# Nanobody variants against Hippea glutaredoxin

The target is glutaredoxin from Hippea: MKSIKELPETKGKYVLMFVSNHCPYCRQMEKLMKQIEKDYLDKGIEFYVLNISSNPEIATKYNIMSTPLTYFMNGKEVVGKEMGAVSKRAVELELEELLKAGEFIKKIKKLFGFGKG

The starting nanobody, numbered sequentially like the target: QVQLVESGGGLVQAGGSLRLSCGASGTFSKIMVDGWYRQASGKQRELVASITSRGIIEYADSVKGRFTISRDNAKNTVYLQMNSLKPEDTAVYYCKADIQGPSSLMFYWGQGTQVTVSS

Predicted starting complex, target first:
């Protein structure tokens, strides 16, 4: 996972997990995410972690009130959100939905000849 | 509801001392004040000092040796002893409380207390 200090400005697909210092649930999820990342290396998903204890301005700016907090993002679109420590299966289901993001709209565009609004 | 009561701020000359306190109360079990943060005018909020329930302490480099964080677990109160104060310590100081949920830590901020250090 890549440690970051600012929200990503990518148009691609990514996972963003907010963590804090002295958070056992965060350490649990970081271990899990490192394992899962290996299974998704070639799927075009970036994995980011942002520590709000060292970046408290991010917590106030985006009203982050708990950790771990995991977003599954396609550009600016929130595809999924998981609060707290969750199972490997819960994360994998979110990642499969993330991989599908934009595919339904692409099919609609082809069928009806118009784009995502 | 979580209630955080911050006190101890004020105006002090450089080289002086202040002691901040933050008490927490509420309807949640295992609420814990975890430390102090500060925000100077026009600046980003930053960690000053934190302390875990097990007594693990962390300080910002800018305050090491000058500030001391401590906790009274019986009162669920955290103190910040600020010695050798400098004008650059001028800021609003916020306490933060953590609540241990079943799978996450939840956070609450205090209202803040102004600390002003004159040169």
């Amino acid at each position: 996972m890549k440690s970051i200090k600012e929200l990503p400005e990518t148009k691609g697909k990514y996972v963003l997990m907010f963590v804090s210092n002295h958070c056992p649930y965060c350490r649990q999820m970081e271990k899990l995410m490192k394992q899962i990342e290996k299974d998704y290396l070639d799927k075009g998903i970036e994995f980011y972690v942002l520590n709000i204890s060292s970046n408290p301005e991010i917590a106030t700016k985006y009203n982050i009130m708990s950790t771990p907090l995991t977003y599954f993002m396609n550009g600016k679109e929130v595809v999924g959100k998981e609060m707290g420590a969750v199972s490997k299966r819960a994360v994998e289901l979110e990642l499969e939905e993330l991989l599908k993001a934009g595919e339904f709209i692409k099919k609609i565009k082809k069928l009806f000849g118009f784009g995502k609004g | 509801q979580v209630q955080l009561v911050e006190s101890g701020g004020g105006l002090v000359q450089a080289g002086g001392s202040l002691r901040l306190s933050c008490g927490a109360s509420g309807t949640f079990s295992k609420i814990m004040v975890d430390g102090w943060y500060r925000q100077a005018s026009g600046k980003q909020r930053e960690l000053v000092a934190s302390i875990t329930s097990r007594g693990i302490i962390e300080y910002a480099d800018s305050v090491k040796g000058r500030f001391t964080i401590s906790r009274d677990n019986a009162k669920n109160t955290v103190y910040l002893q600020m010695n050798s104060l400098k004008p650059e310590d001028t800021a609003v100081y916020y306490c933060k409380a953590d609540i241990q949920g079943p799978s996450s830590l939840m956070f609450y901020w205090g209202q803040g207390t102004q600390v002003t250090v004159s040169s």

Every structure and effect reported here comes from computational prediction, not measurement.

## 1. Position 101

Q: The starting binder, our baseline, has no reliable pose. What does G to S at position 101, in CDR3, do?

A: The variant ranks worse. It also lacks a reliable pose, so contacts offer no explanation.

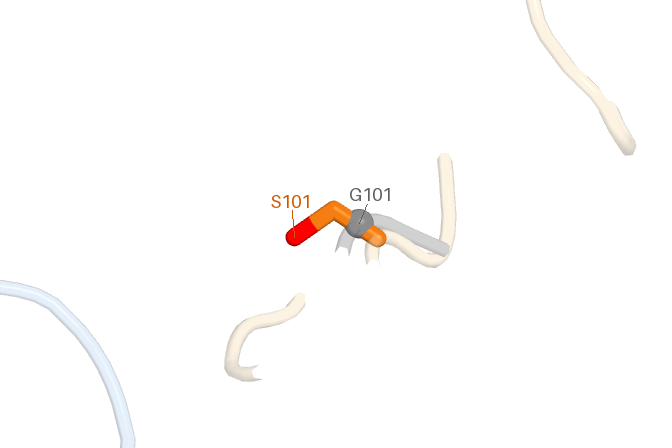
G to S at position 101, with no target residue near enough to draw; close-ups show old side chains gray, new ones orange and target residues blue. In every panel, a dashed line is a polar contact in that particular model; the description keeps to bonds found in a majority of the models.

## 2. Positions 56, 101 and 104

Q: With contacts still unknown, what about I to G at position 56 (CDR2), G to A at 101 and S to N at 104 (CDR3)?

A: The combination is predicted to be deleterious. Placement remains uncertain, as does the cause.

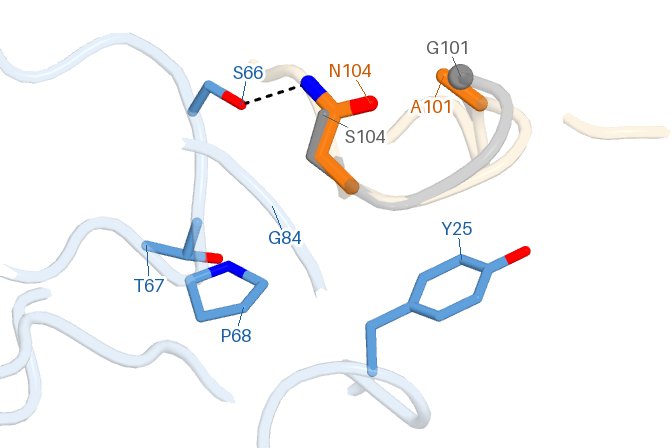
S to N at 104 and G to A at 101, near target Y25, T67 and G84.

## 3. Positions 52, 103 and 106

Q: How does the baseline take T to L at position 52 (CDR2), S to M at 103 and M to H at 106 (CDR3)?

A: This ranks worse, with no trustworthy interface to interpret.

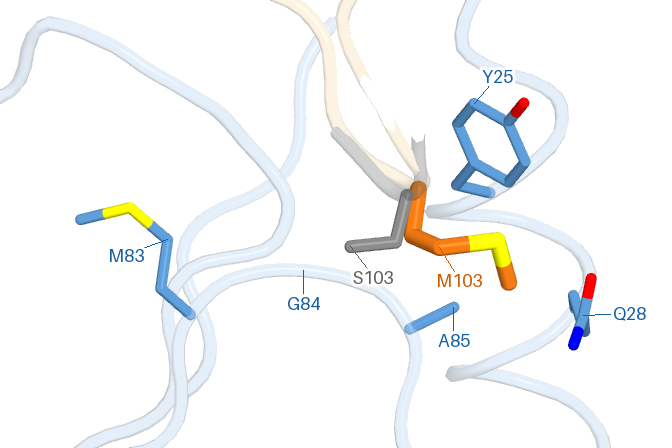
S to M at 103, near target Y25, M83 and A85.

## 4. Positions 100, 104 and 105

Q: What follows from Q to E at position 100, S to M at 104 and L to I at 105, all in CDR3?

A: The variant is predicted to be advantageous and becomes the baseline. A defined pose appears. Binder E100 hydrogen-bonds to target Y25 and rests against it, while binder M104 lies on target M83 and G84. Binder I105 meets target C23 and Y25, and its backbone bonds to that of target T67. A hydrogen-bond acceptor beside nonpolar side chains plausibly suits this patch, though the mutations share the credit.

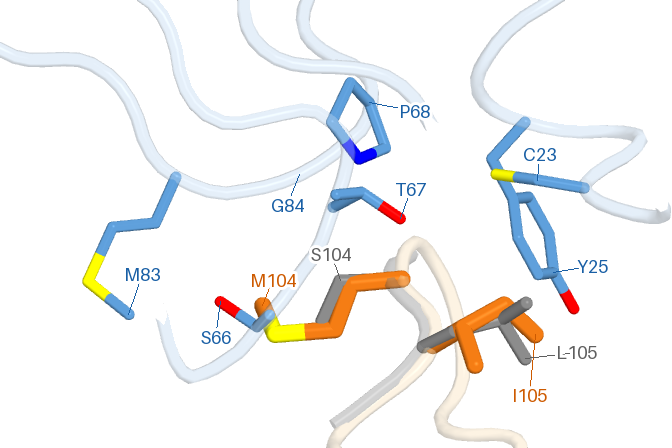
L to I at 105 and S to M at 104, near target C23, Y25 and M83.

## 5. Positions 57, 104 and 105

Q: Binder I57 in CDR2 has no steady contact, M104 covers target M83 and G84, and I105 meets target C23, Y25 and T67. What about I to K at position 57, M to S at 104 and I to L at 105?

A: These are predicted to destabilize the complex. Binder K57 remains unengaged, and S104 only grazes the target. L105 keeps target C23 and T67 but loses Y25, while binder M106 gains target S66. Losing methionine's nonpolar reach may be the main cost.

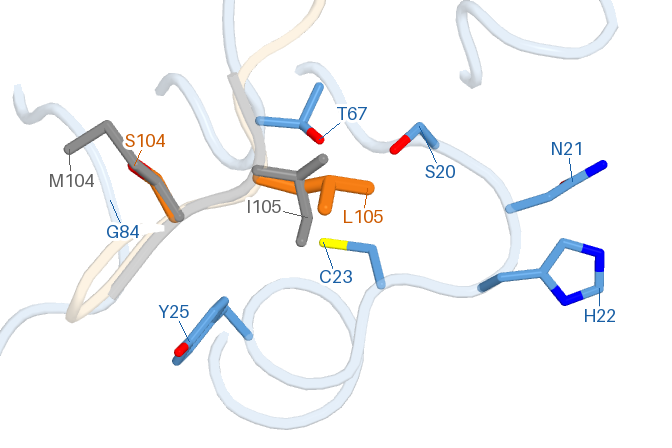
I to L at 105 and M to S at 104, near target C23, Y25 and G84.

## 6. Positions 103, 104 and 105

Q: Binder S103 touches and backbone-bonds to target A85, beside the nonpolar contacts of M104 and I105. How do S to Y at position 103, M to K at 104 and I to A at 105 fare?

A: They are predicted to be severely damaging. The pose becomes uncertain, perhaps because a charge and a small side chain replace hydrophobic anchors.

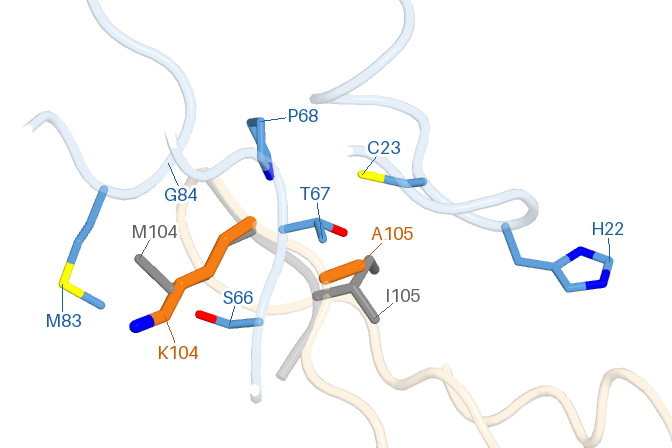
I to A at 105 and M to K at 104, near target C23, T67 and M83.

## 7. Position 107

Q: Binder F107 in CDR3 contacts target I52, M65, S66 and T67, with a backbone bond to M65. What does F to L at position 107 do?

A: It ranks far better and becomes the baseline. L107 keeps all of these except T67. Binder V33 gains target H22, while binder G101 loses a hydrogen bond to target Y25 and S103 stops resting on target A85. Leucine may fit more comfortably than the ring, letting the binder settle differently.

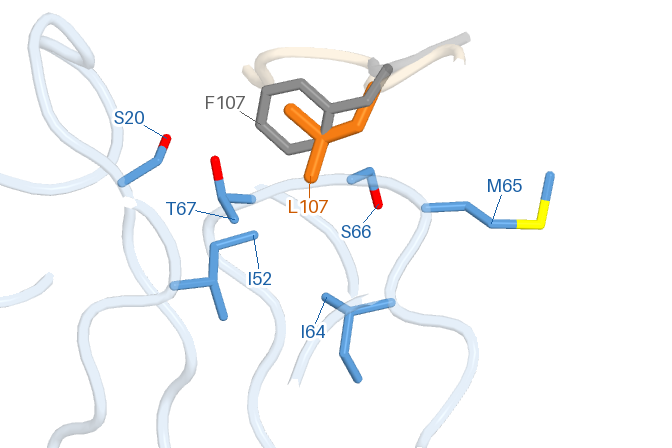
F to L at 107, near target I52, M65 and S66.

## 8. Positions 103, 106 and 107

Q: Binder S103 bonds to target A85, M106 brushes target M65 and S66, and L107 covers those and I52. What about S to K at position 103, M to I at 106 and L to T at 107?

A: The predicted effect is deleterious. Binder K103 adds contact with target Y25 and A85, and I106 stays peripheral. T107 retains only its backbone bond, and binder W109 loses target T60. Threonine is probably too short and polar here.

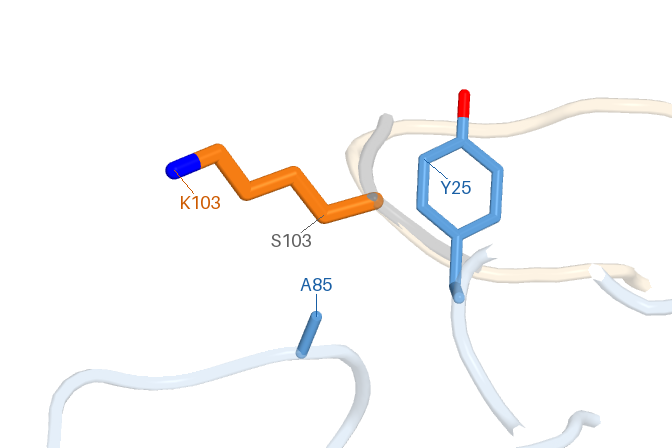
S to K at 103, near target Y25 and A85.

## 9. Positions 100, 101 and 107

Q: Binder E100 bonds to target Y25, G101 skims it, and L107 covers target I52, M65 and S66. What follows from E to G at position 100, G to N at 101 and L to M at 107?

A: The variant ranks far worse and has no dependable pose. Removing the carboxylate that bonds to target Y25 is one possible cause.

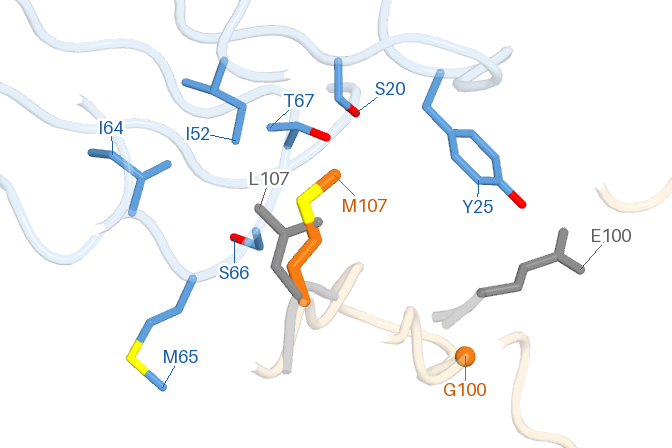
L to M at 107 and E to G at 100, overlaid on the baseline pose near target Y25 and M65.

## 10. Positions 52, 103 and 107

Q: Binder T52 touches target H22, while S103 and L107 bond to target A85 and M65. How do T to S at position 52, S to T at 103 and L to F at 107 fare?

A: They are predicted to be damaging. Binder S52 and V33 lose target H22. Binder T103 rests on target A85, F107 regains target T67, and G101 bonds to target Y25 again. This largely reverses variant 7, suggesting that the ring favors a poorer arrangement despite its extra contact.

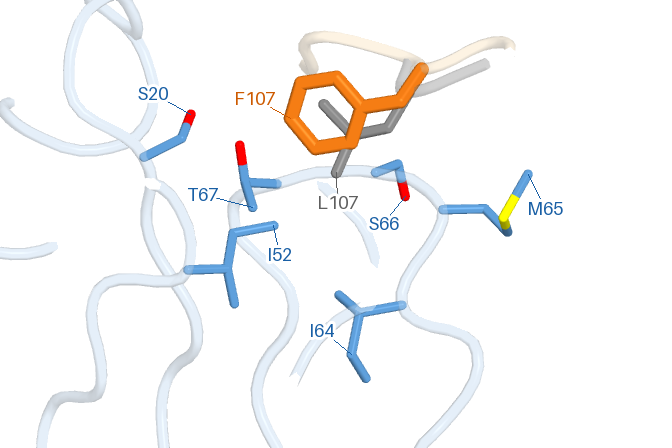
L to F at 107, near target I52, M65 and T67.

## 11. Positions 52, 104 and 107

Q: Binder T52 meets target H22, M104 target M83 and G84, and L107 the patch around target M65. What about T to K at position 52, M to L at 104 and L to M at 107?

A: Together they are predicted to destabilize the complex greatly. No reliable pose remains. Two swaps preserve hydrophobicity, so shape may matter, though lysine could equally be responsible.

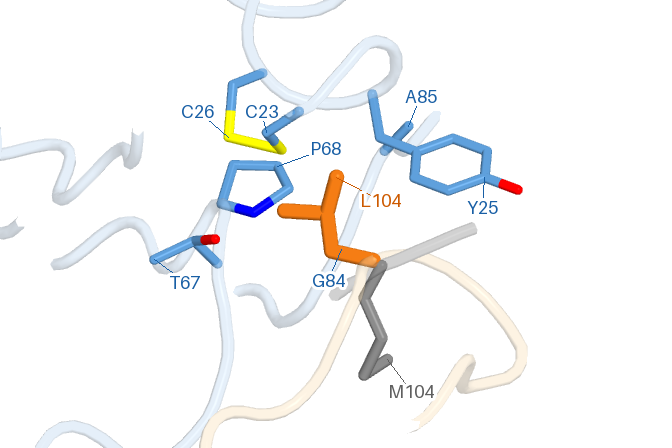
M to L at 104, overlaid on the baseline pose near target Y25, P68 and G84.

## 12. Positions 50, 103 and 105

Q: Binder S50 in CDR2 has no steady contact, S103 bonds to target A85, and I105 meets target C23, Y25 and T67. What do S to A at position 50, S to G at 103 and I to L at 105 do?

A: They are predicted to be beneficial and form the new baseline. Binder A50 stays unengaged, G103 and L105 keep their predecessors' partners, and V33 loses its close contact with target H22. The contacts do not explain the gain, though glycine may ease the loop's turn.

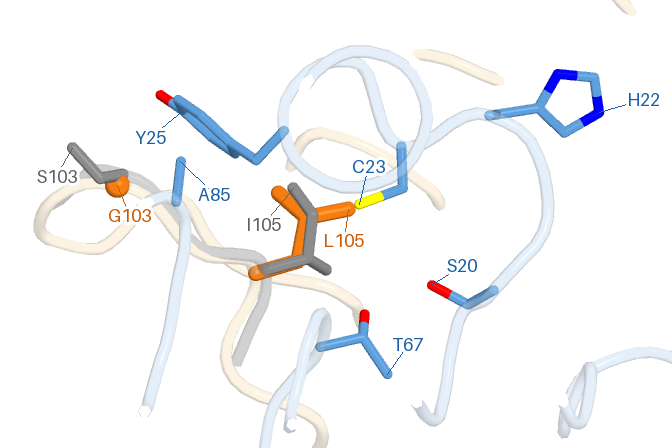
I to L at 105 and S to G at 103, near target C23, Y25 and A85.

## 13. Position 107

Q: Binder L107 now lies against target M65 and S66, keeping its backbone bond. What does L to V at position 107 do?

A: This mutation alone ranks far worse, leaving the pose uncertain. Valine is shorter and branches nearer the backbone, so hydrophobicity apparently needs the right shape.

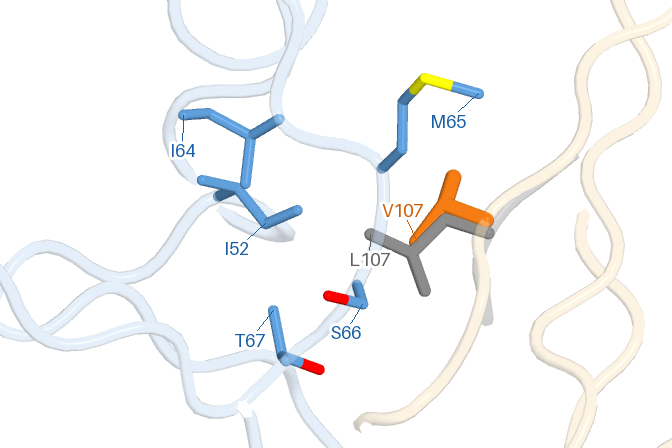
L to V at 107, overlaid on the baseline pose near target I52, M65 and S66.

## 14. Positions 58, 101 and 103

Q: Binder E58 in CDR2 hydrogen-bonds to target H22, G101 skims target Y25, and G103 bonds to target A85. What about E to I at position 58, G to S at 101 and G to S at 103?

A: The prediction is strongly deleterious, with no settled pose. Isoleucine's side chain cannot hydrogen-bond, and replacing the glycines may constrain CDR3.

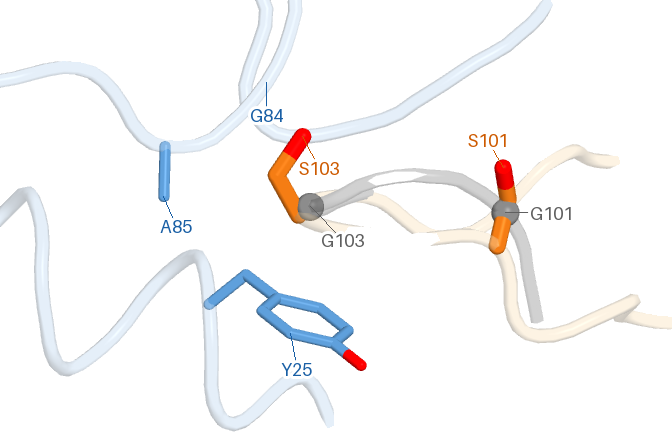
G to S at both 103 and 101, near target Y25, G84 and A85.

## 15. Positions 58, 105 and 106

Q: Binder E58 bonds to target H22, L105 covers target C23 and Y25, and M106 brushes target M65 and S66. How do E to Q at position 58, L to D at 105 and M to T at 106 fare?

A: They rank far worse, and placement becomes unreliable. Burying aspartate's charge at a nonpolar contact is a likely contributor.

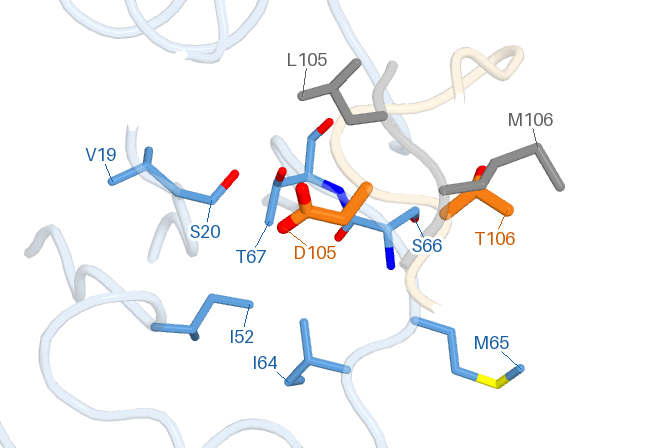
L to D at 105 and M to T at 106, overlaid on the baseline pose near target M65, S66 and T67.

## 16. Position 100

Q: Binder E100 both leans on target Y25 and hydrogen-bonds to it. What does E to L at position 100 do?

A: It is predicted to be severely damaging, leaving no credible pose. Leucine offers nonpolar surface but no acceptor, so the polar interaction probably matters.

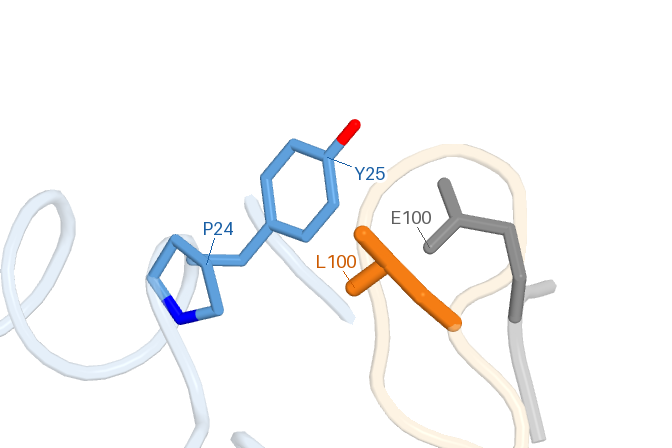
E to L at 100, near target P24 and Y25.

## 17. Positions 100, 101 and 105

Q: Binder E100, G101 and L105 all border target Y25. What follows from E to M at position 100, G to N at 101 and L to Y at 105?

A: Substantial destabilization is predicted, with an unresolved pose. Methionine cannot replace the carboxylate, and tyrosine may crowd leucine's site.

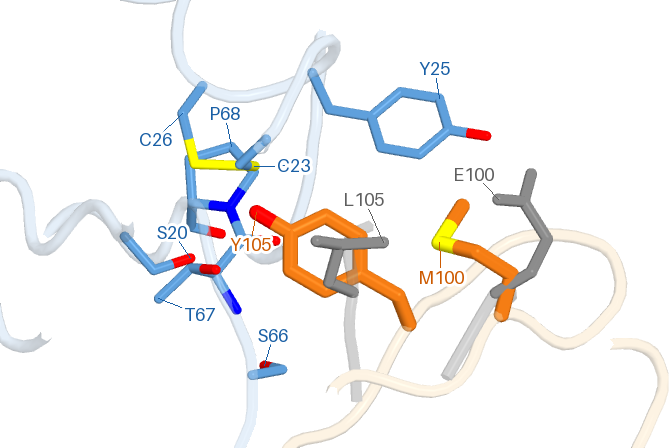
L to Y at 105 and E to M at 100, overlaid on the baseline pose near target C23, Y25 and T67.

## 18. Positions 100, 103 and 104

Q: Binder E100 bonds to target Y25, G103 to target A85, and M104 covers target S66, M83 and G84. What about E to Q at position 100, G to S at 103 and M to S at 104?

A: The variant ranks far worse and lacks a firm pose. All three restore starting residues. Glutamine can still hydrogen-bond, so lost charge or lost methionine contacts may be responsible.

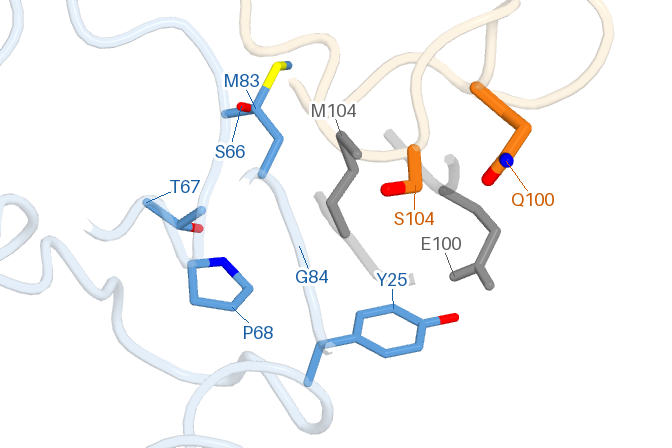
M to S at 104 and E to Q at 100, overlaid on the baseline pose near target Y25, M83 and G84.

## 19. Positions 33, 101 and 103

Q: Binder V33 in CDR1 grazes target N21 and H22, G101 skims target Y25, and G103 bonds to target A85. What do V to H at position 33, G to Y at 101 and G to L at 103 do?

A: They are predicted to be strongly deleterious. The pose is again doubtful, possibly because larger side chains crowd the interface or restrict the loop.

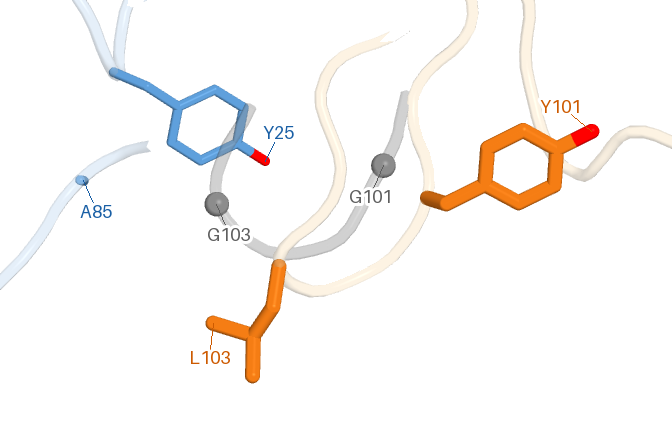
G to L at 103 and G to Y at 101, overlaid on the baseline pose near target Y25 and A85.

## What the predictions favor

Variant 12, which also carries the mutations of variants 4 and 7, is the best overall and ranks far better than the start: QVQLVESGGGLVQAGGSLRLSCGASGTFSKIMVDGWYRQASGKQRELVAAITSRGIIEYADSVKGRFTISRDNAKNTVYLQMNSLKPEDTAVYYCKADIEGPGMLMLYWGQGTQVTVSS

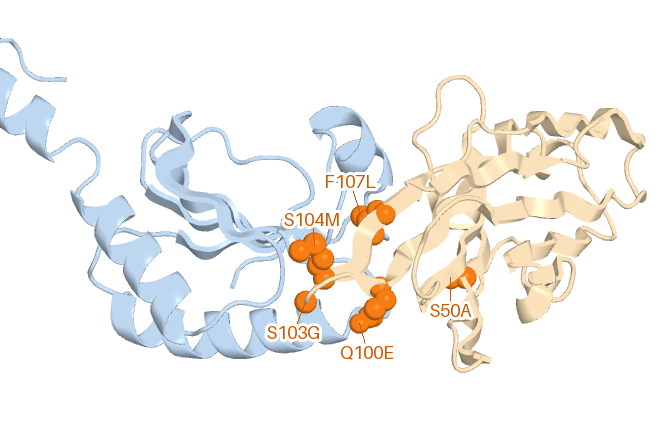
The final complex, with target pale blue, binder pale orange and side chains that differ from the start as orange spheres.

The confidently modelled interface centers on CDR3, where binder G103, L105 and L107 form backbone hydrogen bonds with target A85, T67 and M65, respectively. In CDR2, binder T52 touches target H22 and E58 hydrogen-bonds to it. Framework residues Y37, R45 and W109 rest on target P56, and Q44 on target E57.

Single mutations give the firmest advice: the predictions favor glutamate over leucine at binder position 100, facing target Y25, and leucine over phenylalanine or valine at 107, facing target M65 and S66. Combined mutations more tentatively support methionine at 104 against target M83 and G84, leucine or isoleucine at 105 against target C23 and Y25, and glycine at 101 and 103. They argue against removing the glutamates at 58 and 100, placing charged or small residues at 104 and 105, or adding bulk at the loop's glycines.